The nanobody covered a largely loop-built surface of its target, an EVE domain-containing protein, where acidic side chains surrounded an exposed valine beside a glycine-rich loop. All structures and outcomes here were computed, and none was tested in the laboratory.

Target sequence: MPYLLKTEPDVYSIDDLERDRETIWDGVGNPQAVGYLARMPIGEMLVIYHTSGEKRATGLAKCVAVNAENPKVPEVRIRFVKKLKTPRTLAGMKEMKLFAESPLVRQGRLGVVPLTAAQYEWIAGQ

Starting nanobody: QVQLVETGGGLVQPGGSLRLSCTASGFTSNFKLMNWVRQAPGKGLEWLSGIRTKDDTAYYADSVKGRFTISRDNAKNTLYLQMNSLQPDDTAVYFCARGMQIGGLVEFHYWGQGTQVTVSS

Residues are numbered sequentially along each chain, not by an antibody scheme. Each mutant was made from the best design so far, the incumbent, and compared with it.

## Mutant 1

Swapping Q to Y at position 101 and I to K at 102, both in the binder's CDR3, left the modelled interface about as good as before. I102 had touched target E8 and V11, whereas lysine found no lasting partner. Y101 now lay against those same residues, perhaps compensating. The start remained the incumbent.

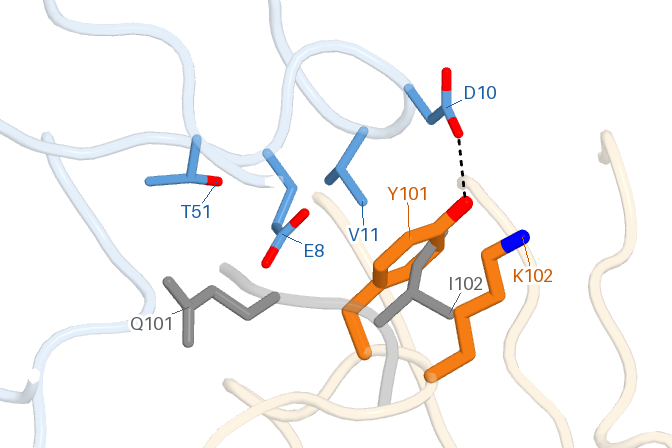
Binder swaps Q to Y at 101 and I to K at 102, with old side chains gray, new ones orange, and target E8, D10, V11 and T51 blue. Dashes in these pictures mark polar contacts in a single prediction; the description keeps to bonds found in a majority of the models.

## Mutant 2

L to Y at position 33 in CDR1, with H to L at 109 in CDR3, scored far below the incumbent. L33 had rested on target V11, and H109 on G27 and V28. The mutant could not be placed reliably, and neither swap could be singled out.

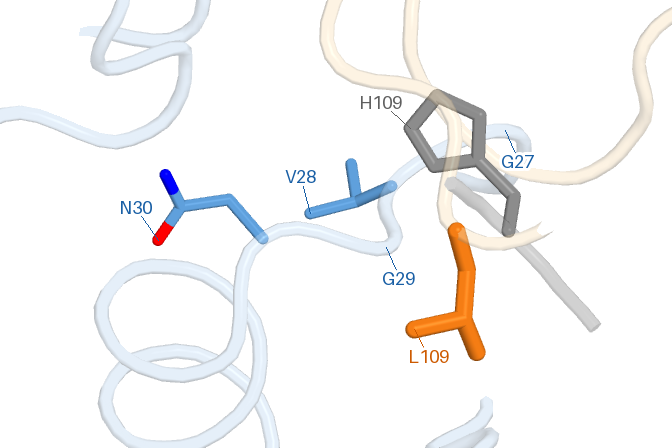
H to L at binder position 109, beside target G27 through N30.

## Mutant 3

With R to N at position 52 in CDR2 and V to D at 106 in CDR3, the modelled interface deteriorated sharply. R52 had hydrogen-bonded to the backbone of target D10, while V106 only grazed target R109. No dependable arrangement emerged. Making the binder more negative may have suited this acidic surface poorly.

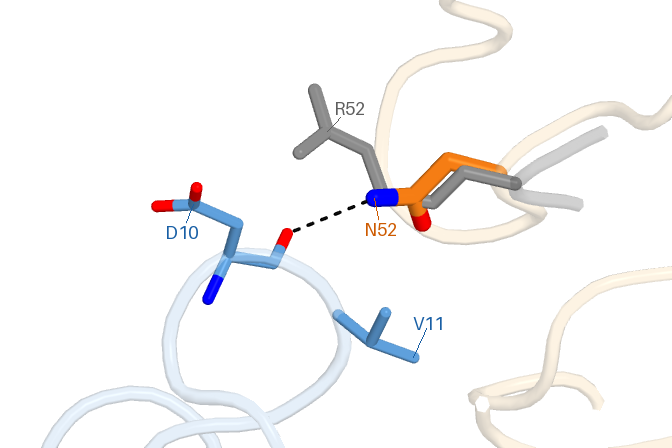
R to N at binder position 52, beside target D10 and V11.

## Mutant 4

K to Y at position 32 in CDR1 was predicted to destabilize the complex greatly. The lysine had lain against target Y12 and T23, hydrogen-bonding to T23 and the I24 backbone. With tyrosine, the binding geometry became uncertain, plausibly because a rigid ring could not mimic that flexible, amine-tipped chain.

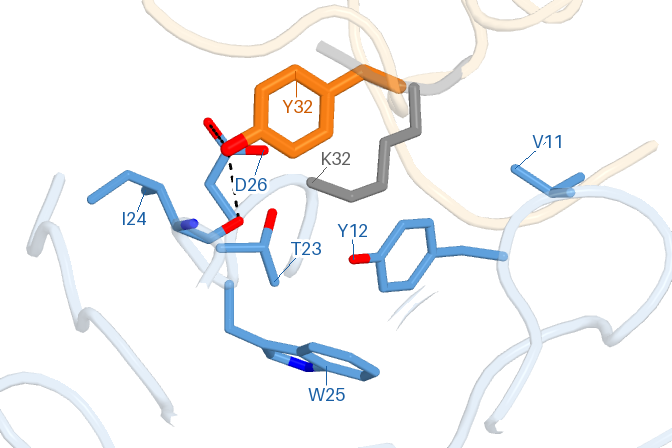
K to Y at binder position 32, among target Y12, T23, I24 and D26.

## Mutant 5

For L to R at position 33 with I to V at 102, the predicted effect was strongly negative. Both original side chains had touched target V11. Losing their nonpolar cover might have mattered, though the model was too uncertain to show new contacts.

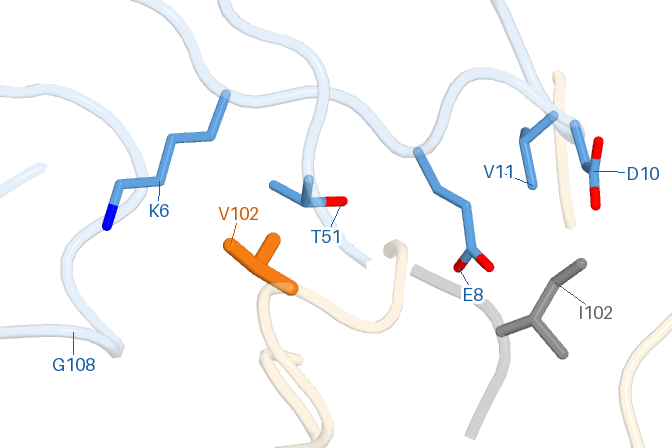
I to V at binder position 102, overlaid on the incumbent's pose near target K6, E8 and V11.

## Mutant 6

Two CDR1 swaps, F to I at position 31 and K to G at 32, scored far below the incumbent. F31 had only brushed target D26, but glycine removed the whole side chain that had reached target T23 and I24. That seemed the likelier cause, although no trustworthy placement remained to inspect.

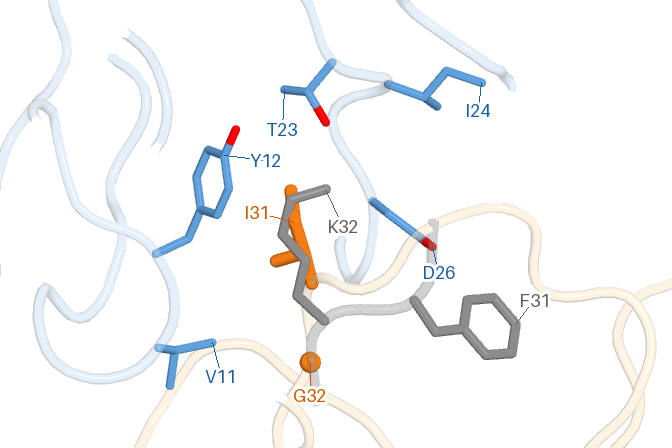
Binder swaps F to I at 31 and K to G at 32, near target Y12, T23 and D26.

## Mutant 7

H to N at position 109 scored level with the incumbent and was not kept. Histidine had leaned on target G27 and V28. Asparagine stayed against V28 and hydrogen-bonded to its backbone, apparently an even trade.

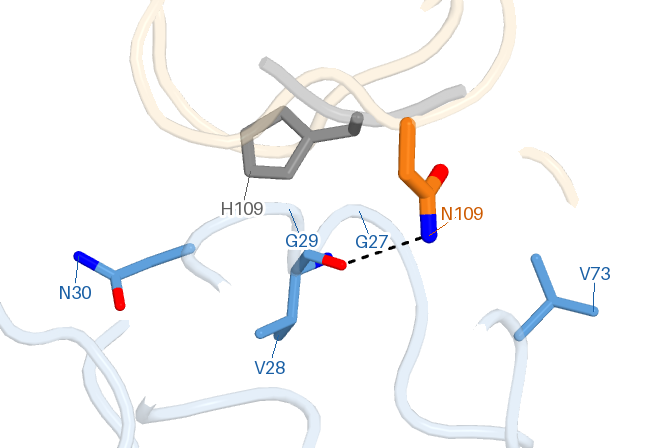
H to N at binder position 109, beside target G27, V28 and V73.

## Mutant 8

Q to L at position 101 with H to A at 109 was predicted to stabilize the complex, and this became the incumbent. Position 101 still only skimmed target E8, while alanine kept the G27 contact without V28. The binder shifted, bringing F31 onto target D26 and G27 and moving I102 from V11 to K6. Binder N30 and R98 lost their respective contacts with target I24 and D26. The smaller residue at 109 may have allowed this resettling, but it was not tested alone.

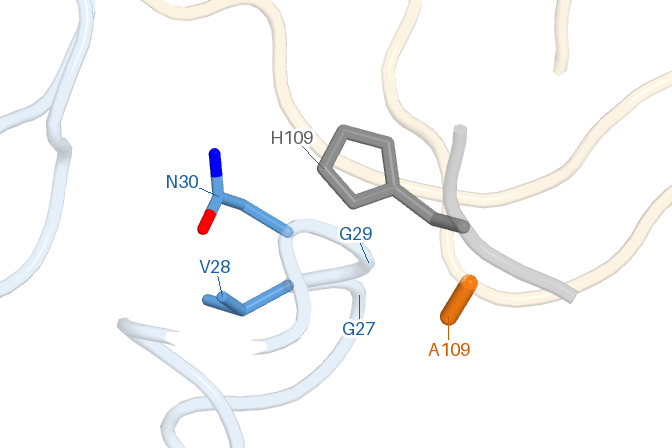
H to A at binder position 109, beside target G27 through N30.

## Mutant 9

The predicted effect of L to N at position 101 was neutral, so leucine stayed. Both residues hardly reached target E8, which suggested little preference for polar or nonpolar chemistry there.

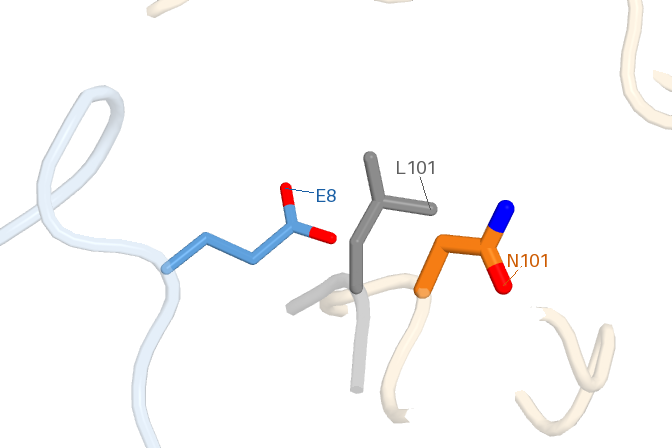
L to N at binder position 101, near target E8.

## Mutant 10

After L to V at position 105 in CDR3, the modelled interface improved, and the swap was carried forward. Both side chains lay against target R109, and binder M100 lost its contact with target W25. Compact valine may have fitted the arginine better, but the contacts did not explain the gain.

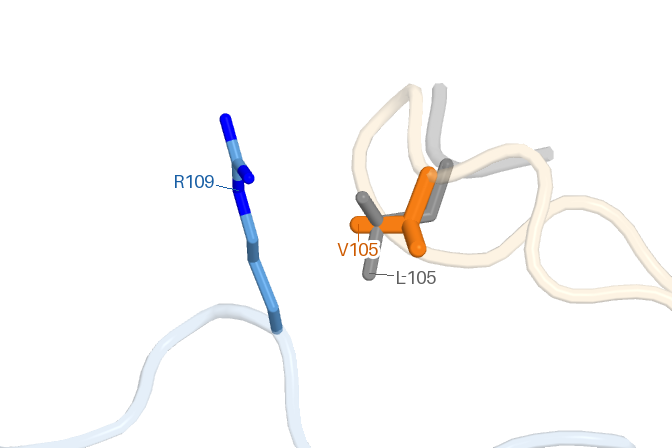
L to V at binder position 105, beside target R109.

## Mutant 11

Y to R at position 59 in CDR2, with Y to I at 110 in CDR3, scored far below the incumbent. Y59 had touched target D10 and V11 and hydrogen-bonded to the D10 backbone. Arginine formed a salt bridge with D10 instead, while I110 scarcely reached target V73, where tyrosine had rested. Binder E107 also lost its hydrogen bonds to target G29 and N30. The new charge pair apparently could not offset these losses.

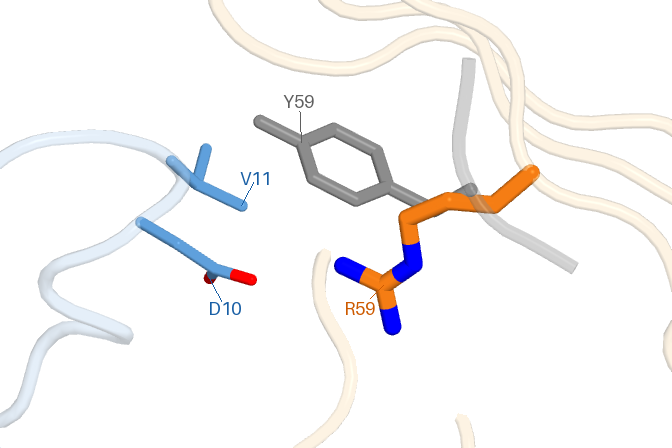
Y to R at binder position 59, beside target D10 and V11.

## Mutant 12

Y to N at position 59 had a negative predicted effect. Asparagine made no persistent target contact, probably being too short to replace the tyrosine against D10 and V11.

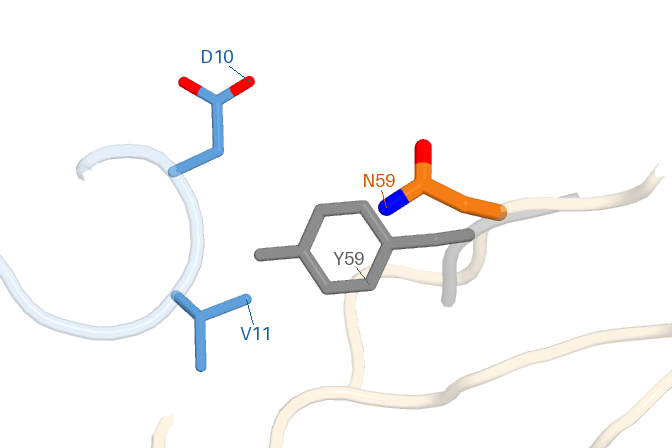
Y to N at binder position 59, near target D10 and V11.

## Mutant 13

L to I at position 33 with L to K at 101 scored above the incumbent and replaced it. Isoleucine preserved the nonpolar contact with target V11, although binder Y59 lost its own. Binder A109 gained a backbone-to-backbone hydrogen bond with target G27. K101 only grazed target E8, yet its charge may have suited the acidic surroundings. The credit could not be divided between the swaps.

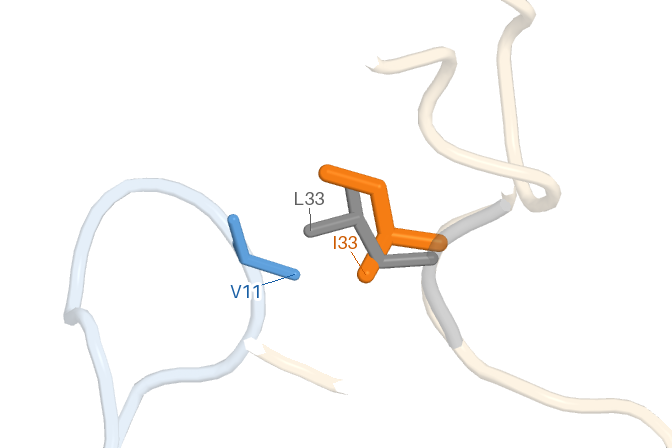
L to I at binder position 33, beside target V11.

## Mutant 14

With V to Q at position 105 and A to V at 109, the modelled interface deteriorated markedly. Q105 still met target R109. Binder V109 touched target V28 as well as G27, but the backbone bond to G27 disappeared, as did those from binder E107 to target G29 and N30. A branched side chain may have held the two backbones apart.

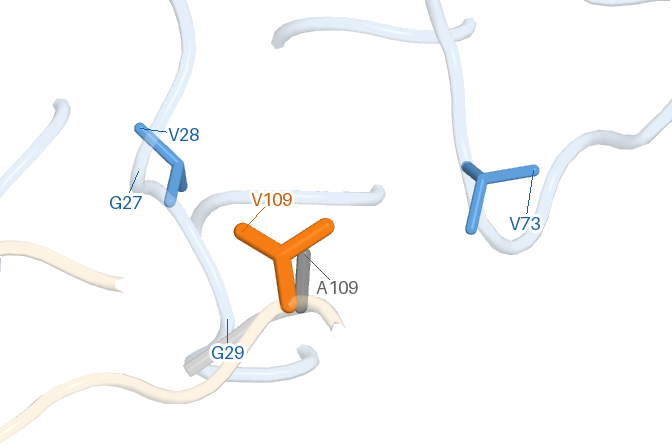
A to V at binder position 109, beside target G27, V28, G29 and V73.

## Mutant 15

Y to V at position 59 and I to F at 102 were together predicted to destabilize the complex severely. Y59 had bonded to the backbone of target D10, and I102 had rested on target K6. Valine lacked the hydroxyl and phenylalanine added bulk, but the uncertain geometry left the cause open.

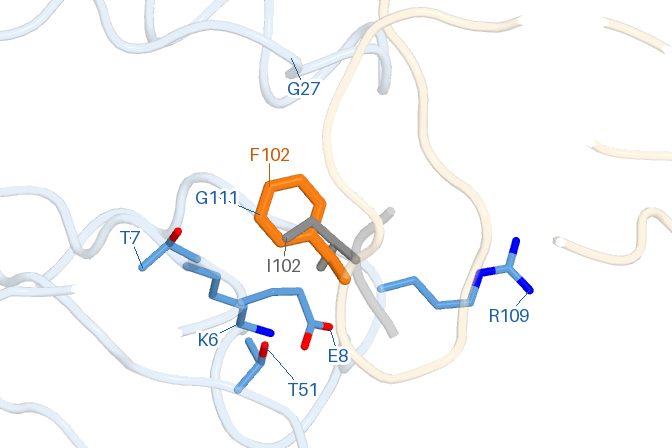
I to F at binder position 102, among target K6, T7, E8 and R109.

## Mutant 16

N to L at position 30 in CDR1, with R to Y at 52, scored far below the incumbent. Binder N30 had hardly met target D26, whereas R52 had engaged the D10 backbone and V11. As in mutant 3, no reliable placement emerged, which cast suspicion on the loss of arginine.

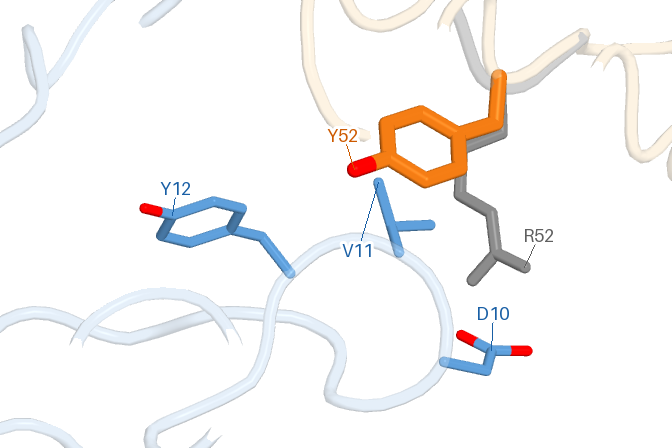
R to Y at binder position 52, overlaid on the incumbent's pose near target D10, V11 and Y12.

## Mutant 17

The predicted effect of G to T at position 99 in CDR3 was large and negative. Glycine had only brushed target G27, yet its replacement left the binder's position unresolved. The loop may have needed glycine's small size or backbone freedom.

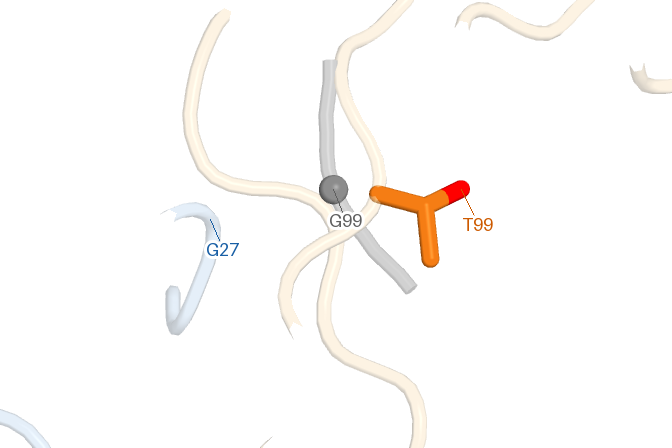
G to T at binder position 99, overlaid on the incumbent's pose near target G27.

## Mutant 18

After K to M at position 32 and M to N at 100 in CDR3, the modelled interface deteriorated steeply. Methionine could not reproduce K32's side-chain hydrogen bonds or its salt bridge with target D26. Asparagine offered less reach than M100, which had spanned target T7, E8 and V11. Either loss could have mattered, and no credible arrangement distinguished them.

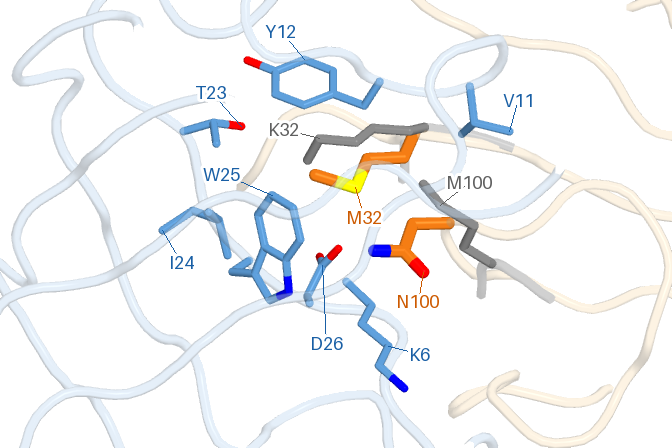
Binder swaps K to M at 32 and M to N at 100, near target V11, Y12, T23 and D26.

## What the predictions favored

Mutant 13 was the best design overall. Carrying I33, K101, V105 and A109, it scored far above the start, though its interface was predicted with only moderate confidence.

Its sequence: QVQLVETGGGLVQPGGSLRLSCTASGFTSNFKIMNWVRQAPGKGLEWLSGIRTKDDTAYYADSVKGRFTISRDNAKNTLYLQMNSLQPDDTAVYFCARGMKIGGVVEFAYWGQGTQVTVSS

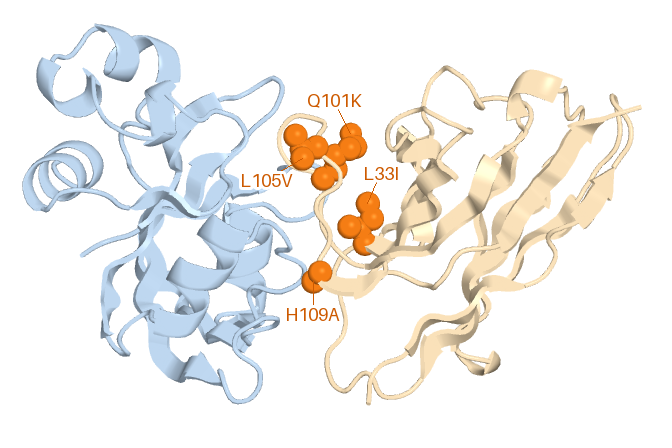
The final complex, with the target pale blue, the binder pale orange, and side chains differing from the start as orange spheres.

The predictions favored a binder that met the acidic surface with long, hydrogen-bonding side chains: K32 at target T23, I24 and D26, and R52 and Y59 at the D10 backbone. Binder K54 paired with target D16, close to the like-charged R19, but was never varied. Nonpolar contacts completed the fit, with I33 and M100 on target V11, F31 on D26 and G27, I102 on K6, V105 on R109, and Y110 on V73.

Along the target's glycine-rich loop, the predictions favored a close backbone approach, with binder G99 retained, a small alanine at 109, and E107 bonded to target G29 and N30. Position 101 accepted varied chemistry. The clearest things to avoid were replacing K32, enlarging G99 and shortening Y59. Paired swaps also argued, less directly, against losing R52, placing aromatic or charged residues at 33, and putting branched nonpolar side chains at 109.